A nanobody against an Arthrobacter STAS/SEC14 domain-containing protein

Let us begin with an arginine. It sits on a helix of our target, a STAS/SEC14 domain-containing protein from Arthrobacter, beside a polar loop and a valine-rich second helix. Every structure and outcome here is computed rather than measured.

The target: MNTSCITTTTERHPDAGETQRLTLREDGILHVWWRPSTVVSVDDARATLDASLLNPGSRRILMRMTAVTFTNAARRAICTEQGITAIALLGEDPVDRVVAAFADNAAHPAQFFTSEDAAVDWLDTFA

The starting nanobody: QVQLQESGGGLVQAGGSLRLSCAASGNIDLTNEYGWYRQAPGKEREFVAAISYDLFTVYADSVKGRFTISRDNAKNTVYLQMNSLKPEDTAVYYCASGYPKYWGQGTQVTVSS

Numbering runs sequentially along each chain, with no antibody scheme. Our arginine is the target's Arg75, initially salt-bridged to binder Glu33 in CDR1. In CDR2, Phe56 lies against the valine-rich helix, and in CDR3, Tyr99 reaches between that helix and the loop. Each trial mutates the best design so far, the parent.

Trial 1. If the binder takes on Glu33→Ile/Ser52→Phe/Tyr99→Phe, its engagement will likely be severely impaired. No reliable pose emerges. The mutations remove the groups that bond to the target's Thr69, Arg75 and Asp96, and add bulk near its Val98; any could be responsible.

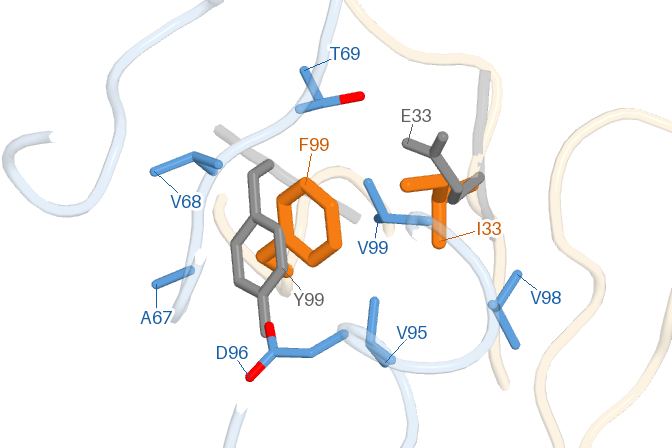
Tyr99→Phe/Glu33→Ile laid onto the parent's pose near Thr69 and Asp96, with old side chains gray, new ones orange and target residues blue. These views use one predicted model apiece and draw its polar contacts as dashes; the text goes by what most predictions agree on, which may be fewer bonds.

Trial 2. According to the prediction, Phe56→Tyr/Tyr99→Gln/Pro100→Gly makes the binder far better at holding the target. Tyr56 keeps the old contacts with target Arg97, Val98 and Ala101. Gln99 still bonds to Asp96 and adds a hydrogen bond to the Val68 backbone, while Gly100, like the proline, makes no lasting contact. Binder Asp29 also gains hydrogen bonds to Asn72. The credit is shared, and this becomes the parent.

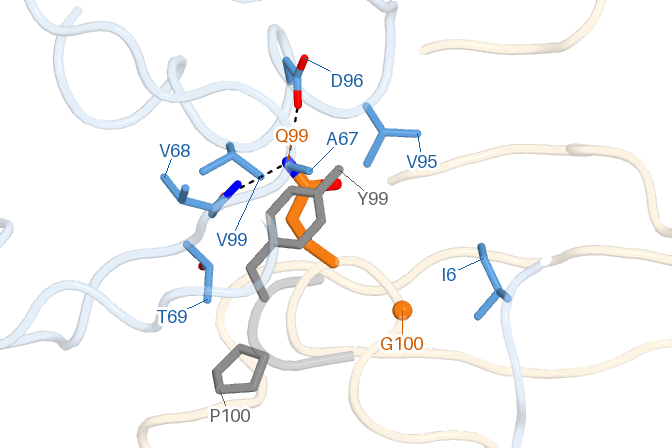
Tyr99→Gln/Pro100→Gly near target Val68 and Asp96, with the old binder laid onto the new pose.

Trial 3. For this binder, Asp29→Phe/Glu33→Pro/Gln99→His is predicted to hinder binding greatly. The pose shifts, and Phe29 gives up the aspartate's hold on target Asn72. Pro33 meets Val95 and Val99 but cannot pair with Arg75, and His99 lacks the glutamine's hydrogen bonds. Those polar losses plausibly outweigh Tyr56's new contacts with target Phe102 and Asn105.

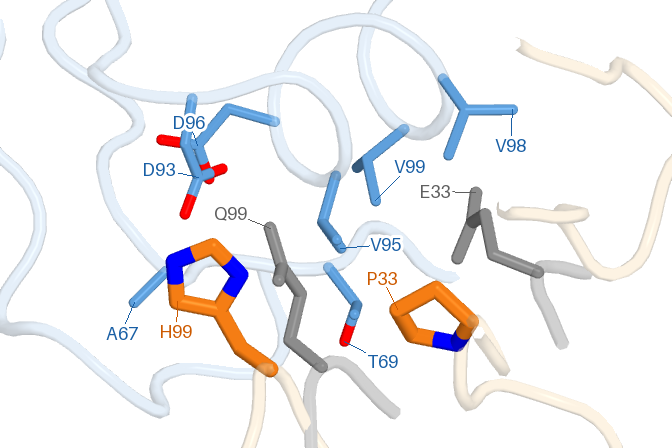
Gln99→His/Glu33→Pro beside target Thr69, Val95, Asp96 and Val99.

Trial 4. A note on Ser52→Thr/Tyr53→Phe/Asp54→Glu: predicted binding goes down sharply. The model cannot place this variant with confidence. In the parent, Ser52 touches target Val98 and Asp54 pairs with Arg75. These conservative mutations may disturb a close CDR2 fit.

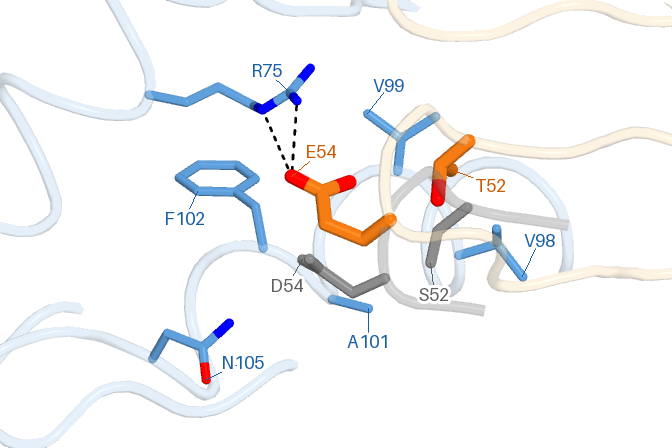
Asp54→Glu/Ser52→Thr near target Arg75, Val98 and Phe102.

Trial 5. The Val58→Trp/Gln99→Ser/Gly100→Asn variant looks, in the model, like a worse binder than the parent. It docks differently, with Trp58 against target Arg75, Ala101 and Phe102, where the valine touched Pro94 and Val98. Ser99 loses the bonds to Val68 and Asp96, perhaps for lack of reach, and Asn100 finds no partner.

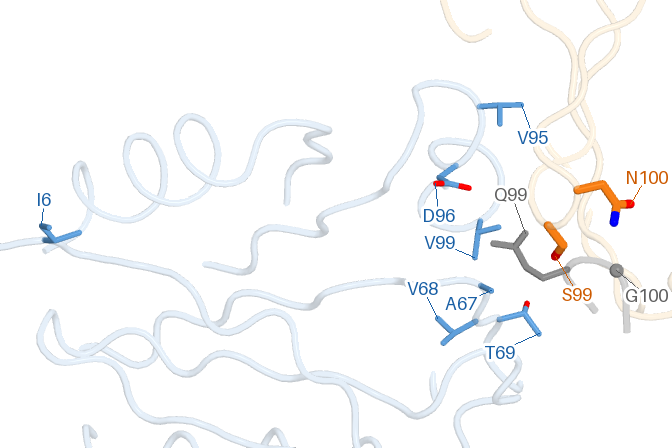
Gln99→Ser/Gly100→Asn near target Val68, Asp96 and Val99.

Trial 6. Under Asp29→Ile/Tyr56→Glu, the computed affinity moves steeply downward. There is no dependable pose to inspect. Isoleucine cannot reproduce the side-chain bonds to target Asn72, and glutamate probably suits the nonpolar Val98 and Ala101 poorly.

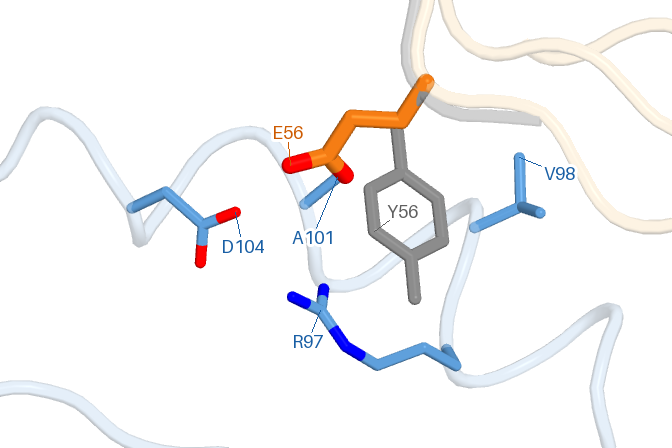
Tyr56→Glu laid onto the parent's pose beside target Arg97, Val98 and Ala101.

Trial 7. If the binder takes on Tyr56→Met/Gly100→Leu, its engagement will likely be impaired. Met56 keeps target Arg97 and Ala101 but lets go of Val98, suggesting that a flexible chain covers this helix less well than a ring. Leu100 adds no contact. Binder Asp54 gains a hydrogen bond to Asn105, while binder Asn32 loses one to Asn72.

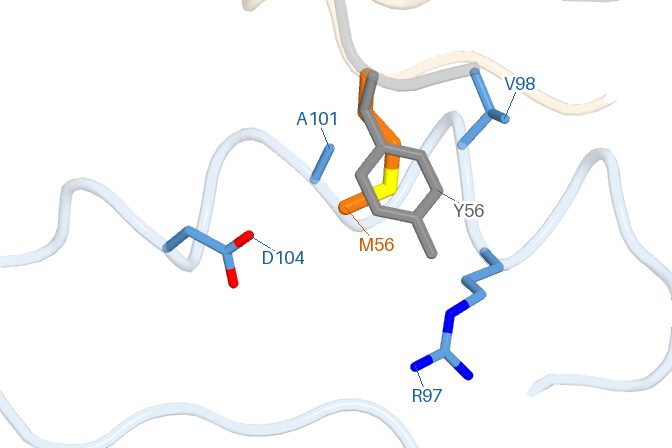
Tyr56→Met beside target Arg97, Val98 and Ala101.

Trial 8. According to the prediction, Asn32→Gly/Tyr53→Ala/Tyr56→Lys leaves the binder about as good at holding the target. The pose is different, and none of the new residues touches the target consistently. Asn32's bonds to target Phe70, Asn72 and Arg75 are gone, as is Tyr56's packing. The contacts do not explain the tie, and the parent stays.

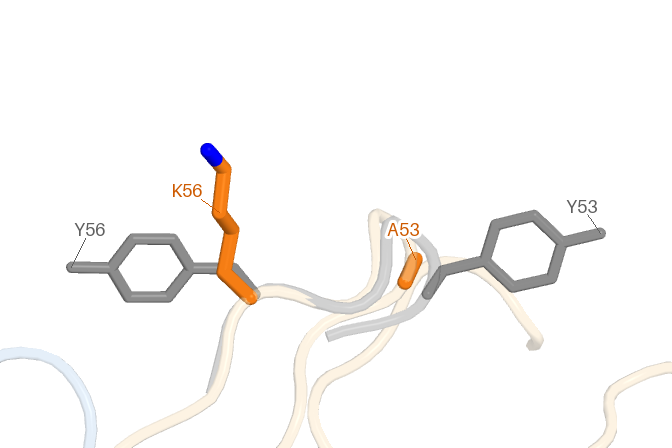
Tyr56→Lys/Tyr53→Ala, with the old binder laid onto the new pose and no target residue close enough to draw.

Trial 9. For this binder, Ser52→Met/Gly98→Gln is expected to hinder binding severely. No convincing complex forms. Both mutations enlarge small residues, Ser52 against target Val98 and Gly98 just brushing target Thr69, so crowding is a reasonable guess.

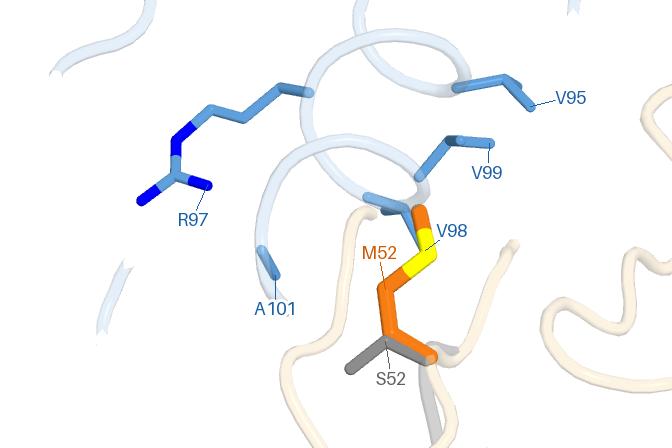
Ser52→Met laid onto the parent's pose near target Val95, Val98 and Val99.

Trial 10. A note on Leu30→Phe/Tyr53→Trp/Asp54→Phe: modelled binding falls a long way. Phe30 keeps target Val39 and adds Thr71, while Trp53 finds nothing to rest on. Phe54 trades the Arg75 salt bridge for contact with Phe102. The extra aromatic surface apparently fails to replace that charge pair.

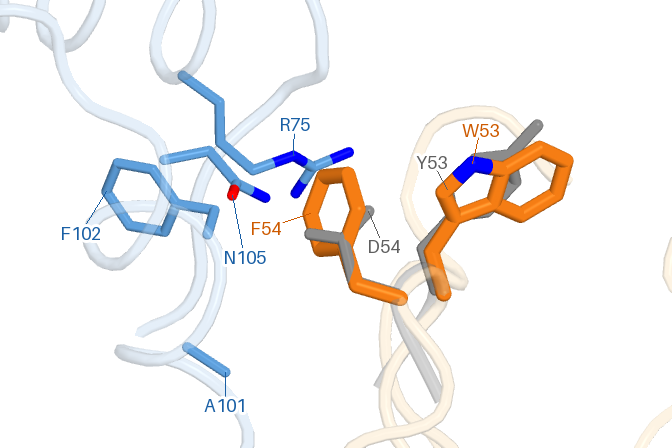
Asp54→Phe/Tyr53→Trp near target Arg75 and Phe102.

Trial 11. The Glu33→Pro/Val58→Asp/Gln99→His variant looks, by prediction, like a better binder than the parent. The pose shifts. Pro33 gives up target Arg75 and lies against Val95 and Val99, His99 touches Ala67, Val68 and Val95, and Asp58 forms a new salt bridge with Arg97. Binder Asp29 leaves Asn72, while Thr31 bonds to Thr69. Trial 3 had the same proline and histidine, so the difference lies in adding Asp58, keeping Asp29, or both. We carry this forward.

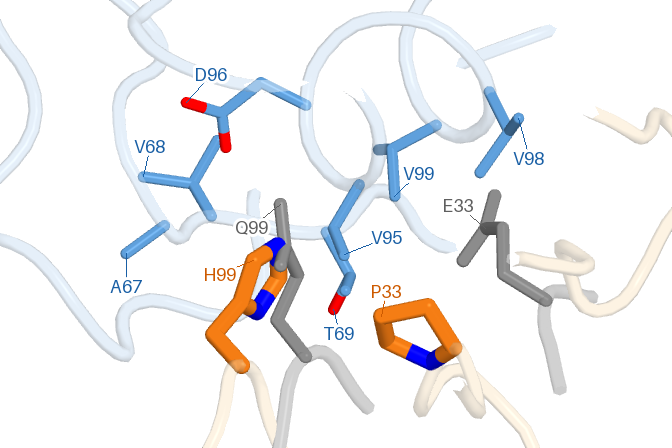
Gln99→His/Glu33→Pro beside target Val68, Val95 and Val99.

Trial 12. Under Asp29→Phe/Asp54→Pro, the predicted affinity moves downward. Phe29 settles against target Val39 and Thr69, where the aspartate only grazed Val39. Pro54, however, loses the salt bridge to Arg75, and a new hydrogen bond from binder Ser52 to that arginine seems not to compensate.

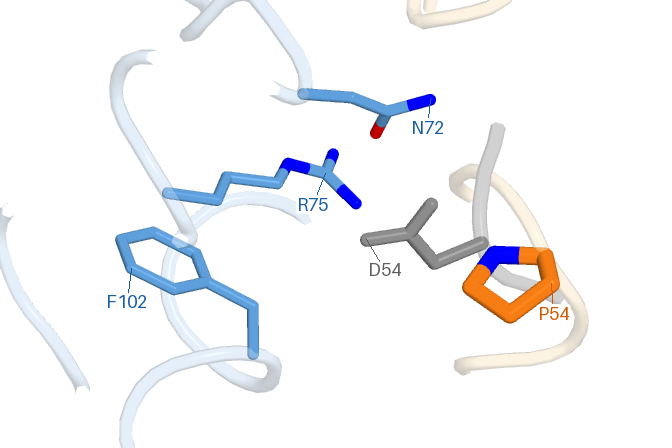
Asp54→Pro near target Asn72, Arg75 and Phe102.

Trial 13. If the binder takes on Tyr53→Phe/His99→Arg, its engagement will likely be badly impaired. Phe53 moves closer to target Arg75, but Arg99 retains only Ala67, losing Val68 and Val95. Despite the target's acidic Asp96 nearby, no salt bridge appears; the long side chain may simply not fit.

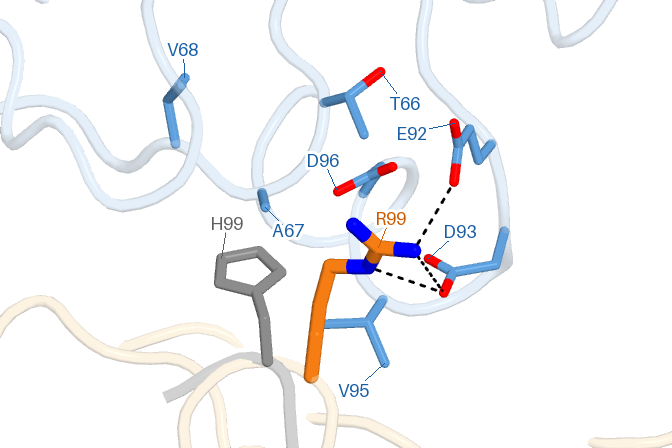
His99→Arg near target Ala67, Val68, Val95 and Asp96.

Trial 14. According to the prediction, Tyr56→Gln/Thr57→Phe/His99→Tyr makes the binder far worse at holding the target. Its placement is uncertain. Gln56 removes the ring that covers target Val98, Ala101 and Phe102, and Phe57 adds bulk beside it. Tyr99 was accommodated at the start, but may not suit the shifted pose.

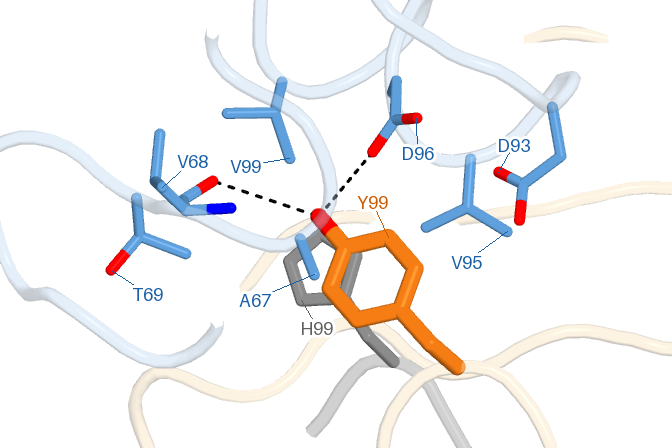
His99→Tyr near target Val68, Val95 and Asp96.

Trial 15. For this binder, Asp54→Leu/Tyr56→Leu is predicted to hinder binding heavily. We get no trustworthy pose. Leucine offers neither Asp54's charge for target Arg75 nor Tyr56's hydroxyl for Asn105, and either loss could matter.

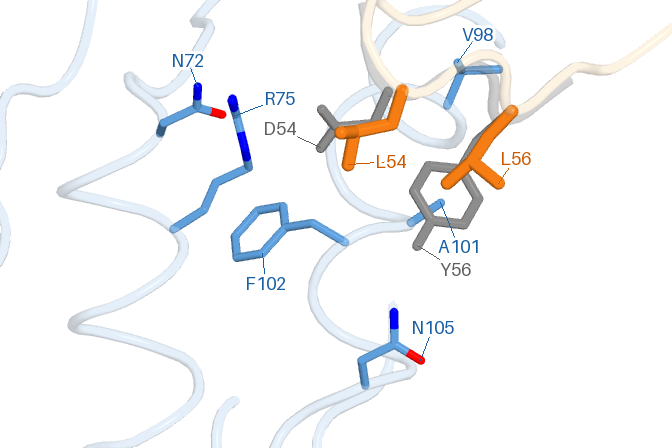
Tyr56→Leu/Asp54→Leu near target Arg75, Phe102 and Asn105.

Trial 16. A note on Asp29→Phe/Thr31→Glu: predicted binding goes up. Phe29 again covers target Val39 and Thr69. Glu31 exchanges the threonine's bond to Thr69 for contact with Thr71, a hydrogen bond to the Asn72 backbone and a salt bridge with Arg75. Binder His99 now bonds to Thr69 and the Val68 backbone. Unlike in trial 12, Phe29 comes with Arg75 flanked by acids, which may explain the gain. This becomes the parent.

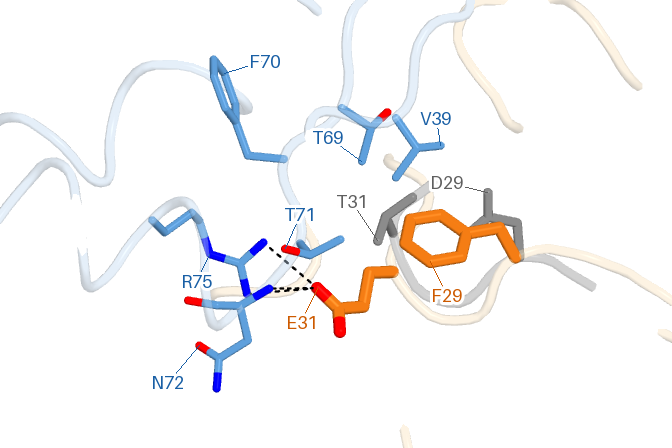
Thr31→Glu/Asp29→Phe beside target Val39, Thr69, Asn72 and Arg75.

Trial 17. The Phe29→Pro/Tyr56→Asn/His99→Asn variant looks, in the model, like a far worse binder than the parent. Pro29 keeps only target Val39, and Asn56 only Ala101. Asn99 abandons the histidine's hydrogen bonds and touches Ser37 instead, while binder Glu31 loses Asn72 and Arg75. Smaller side chains seem to loosen the whole interface.

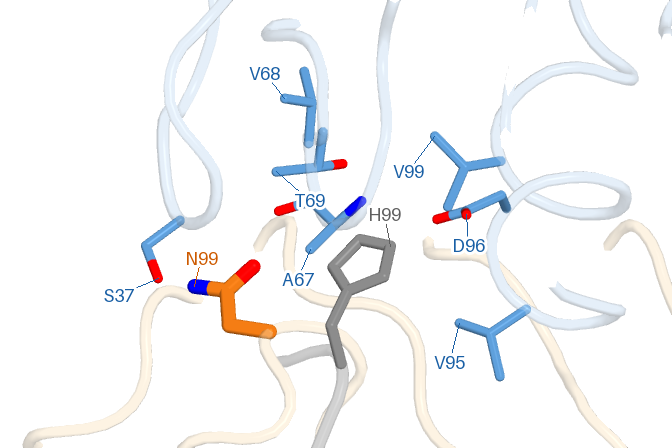
His99→Asn near target Ser37, Val68, Thr69 and Asp96.

The best design overall comes from trial 16. It has a confidently modelled interface and is predicted to bind far better than the start. It carries Phe29, Glu31, Pro33, Tyr56, Asp58, His99 and Gly100: QVQLQESGGGLVQAGGSLRLSCAASGNIFLENPYGWYRQAPGKEREFVAAISYDLYTDYADSVKGRFTISRDNAKNTVYLQMNSLKPEDTAVYYCASGHGKYWGQGTQVTVSS

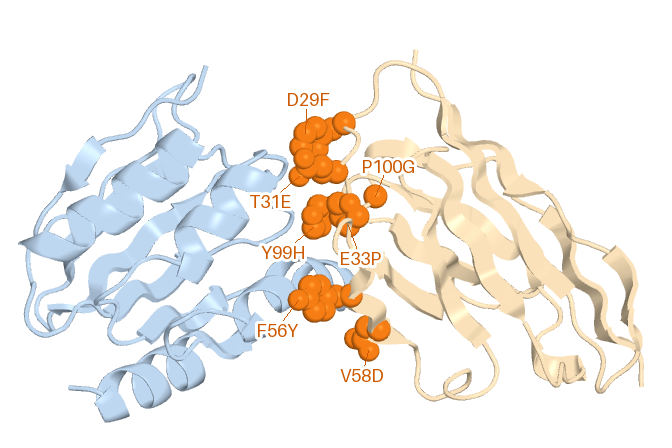
The whole final complex, target pale blue and binder pale orange, with side chains that differ from the start as orange spheres.

So what does this target want? The predictions favor acids facing its arginines: binder Glu31 and Asp54 at Arg75, and Asp58 at Arg97. Along the valine-rich helix they favor compact residues at binder positions 33, 50 and 52, framework Phe47 against target Pro94, and a tyrosine at 56 that covers Val98, Ala101 and Phe102 while bonding to Asn105. At binder position 99 they favor a medium-sized polar residue, histidine or glutamine, that bonds to the target's Val68 backbone and Asp96. Phenylalanine at 29 suits target Val39 and Thr69, though it accompanies a gain only alongside Glu31.

The predictions argue against replacing Asp54, enlarging Ser52, putting arginine, serine or asparagine at 99, or removing the ring at 56, which ties only once, in a different pose. Because the mutations come in groups, these preferences remain inferences.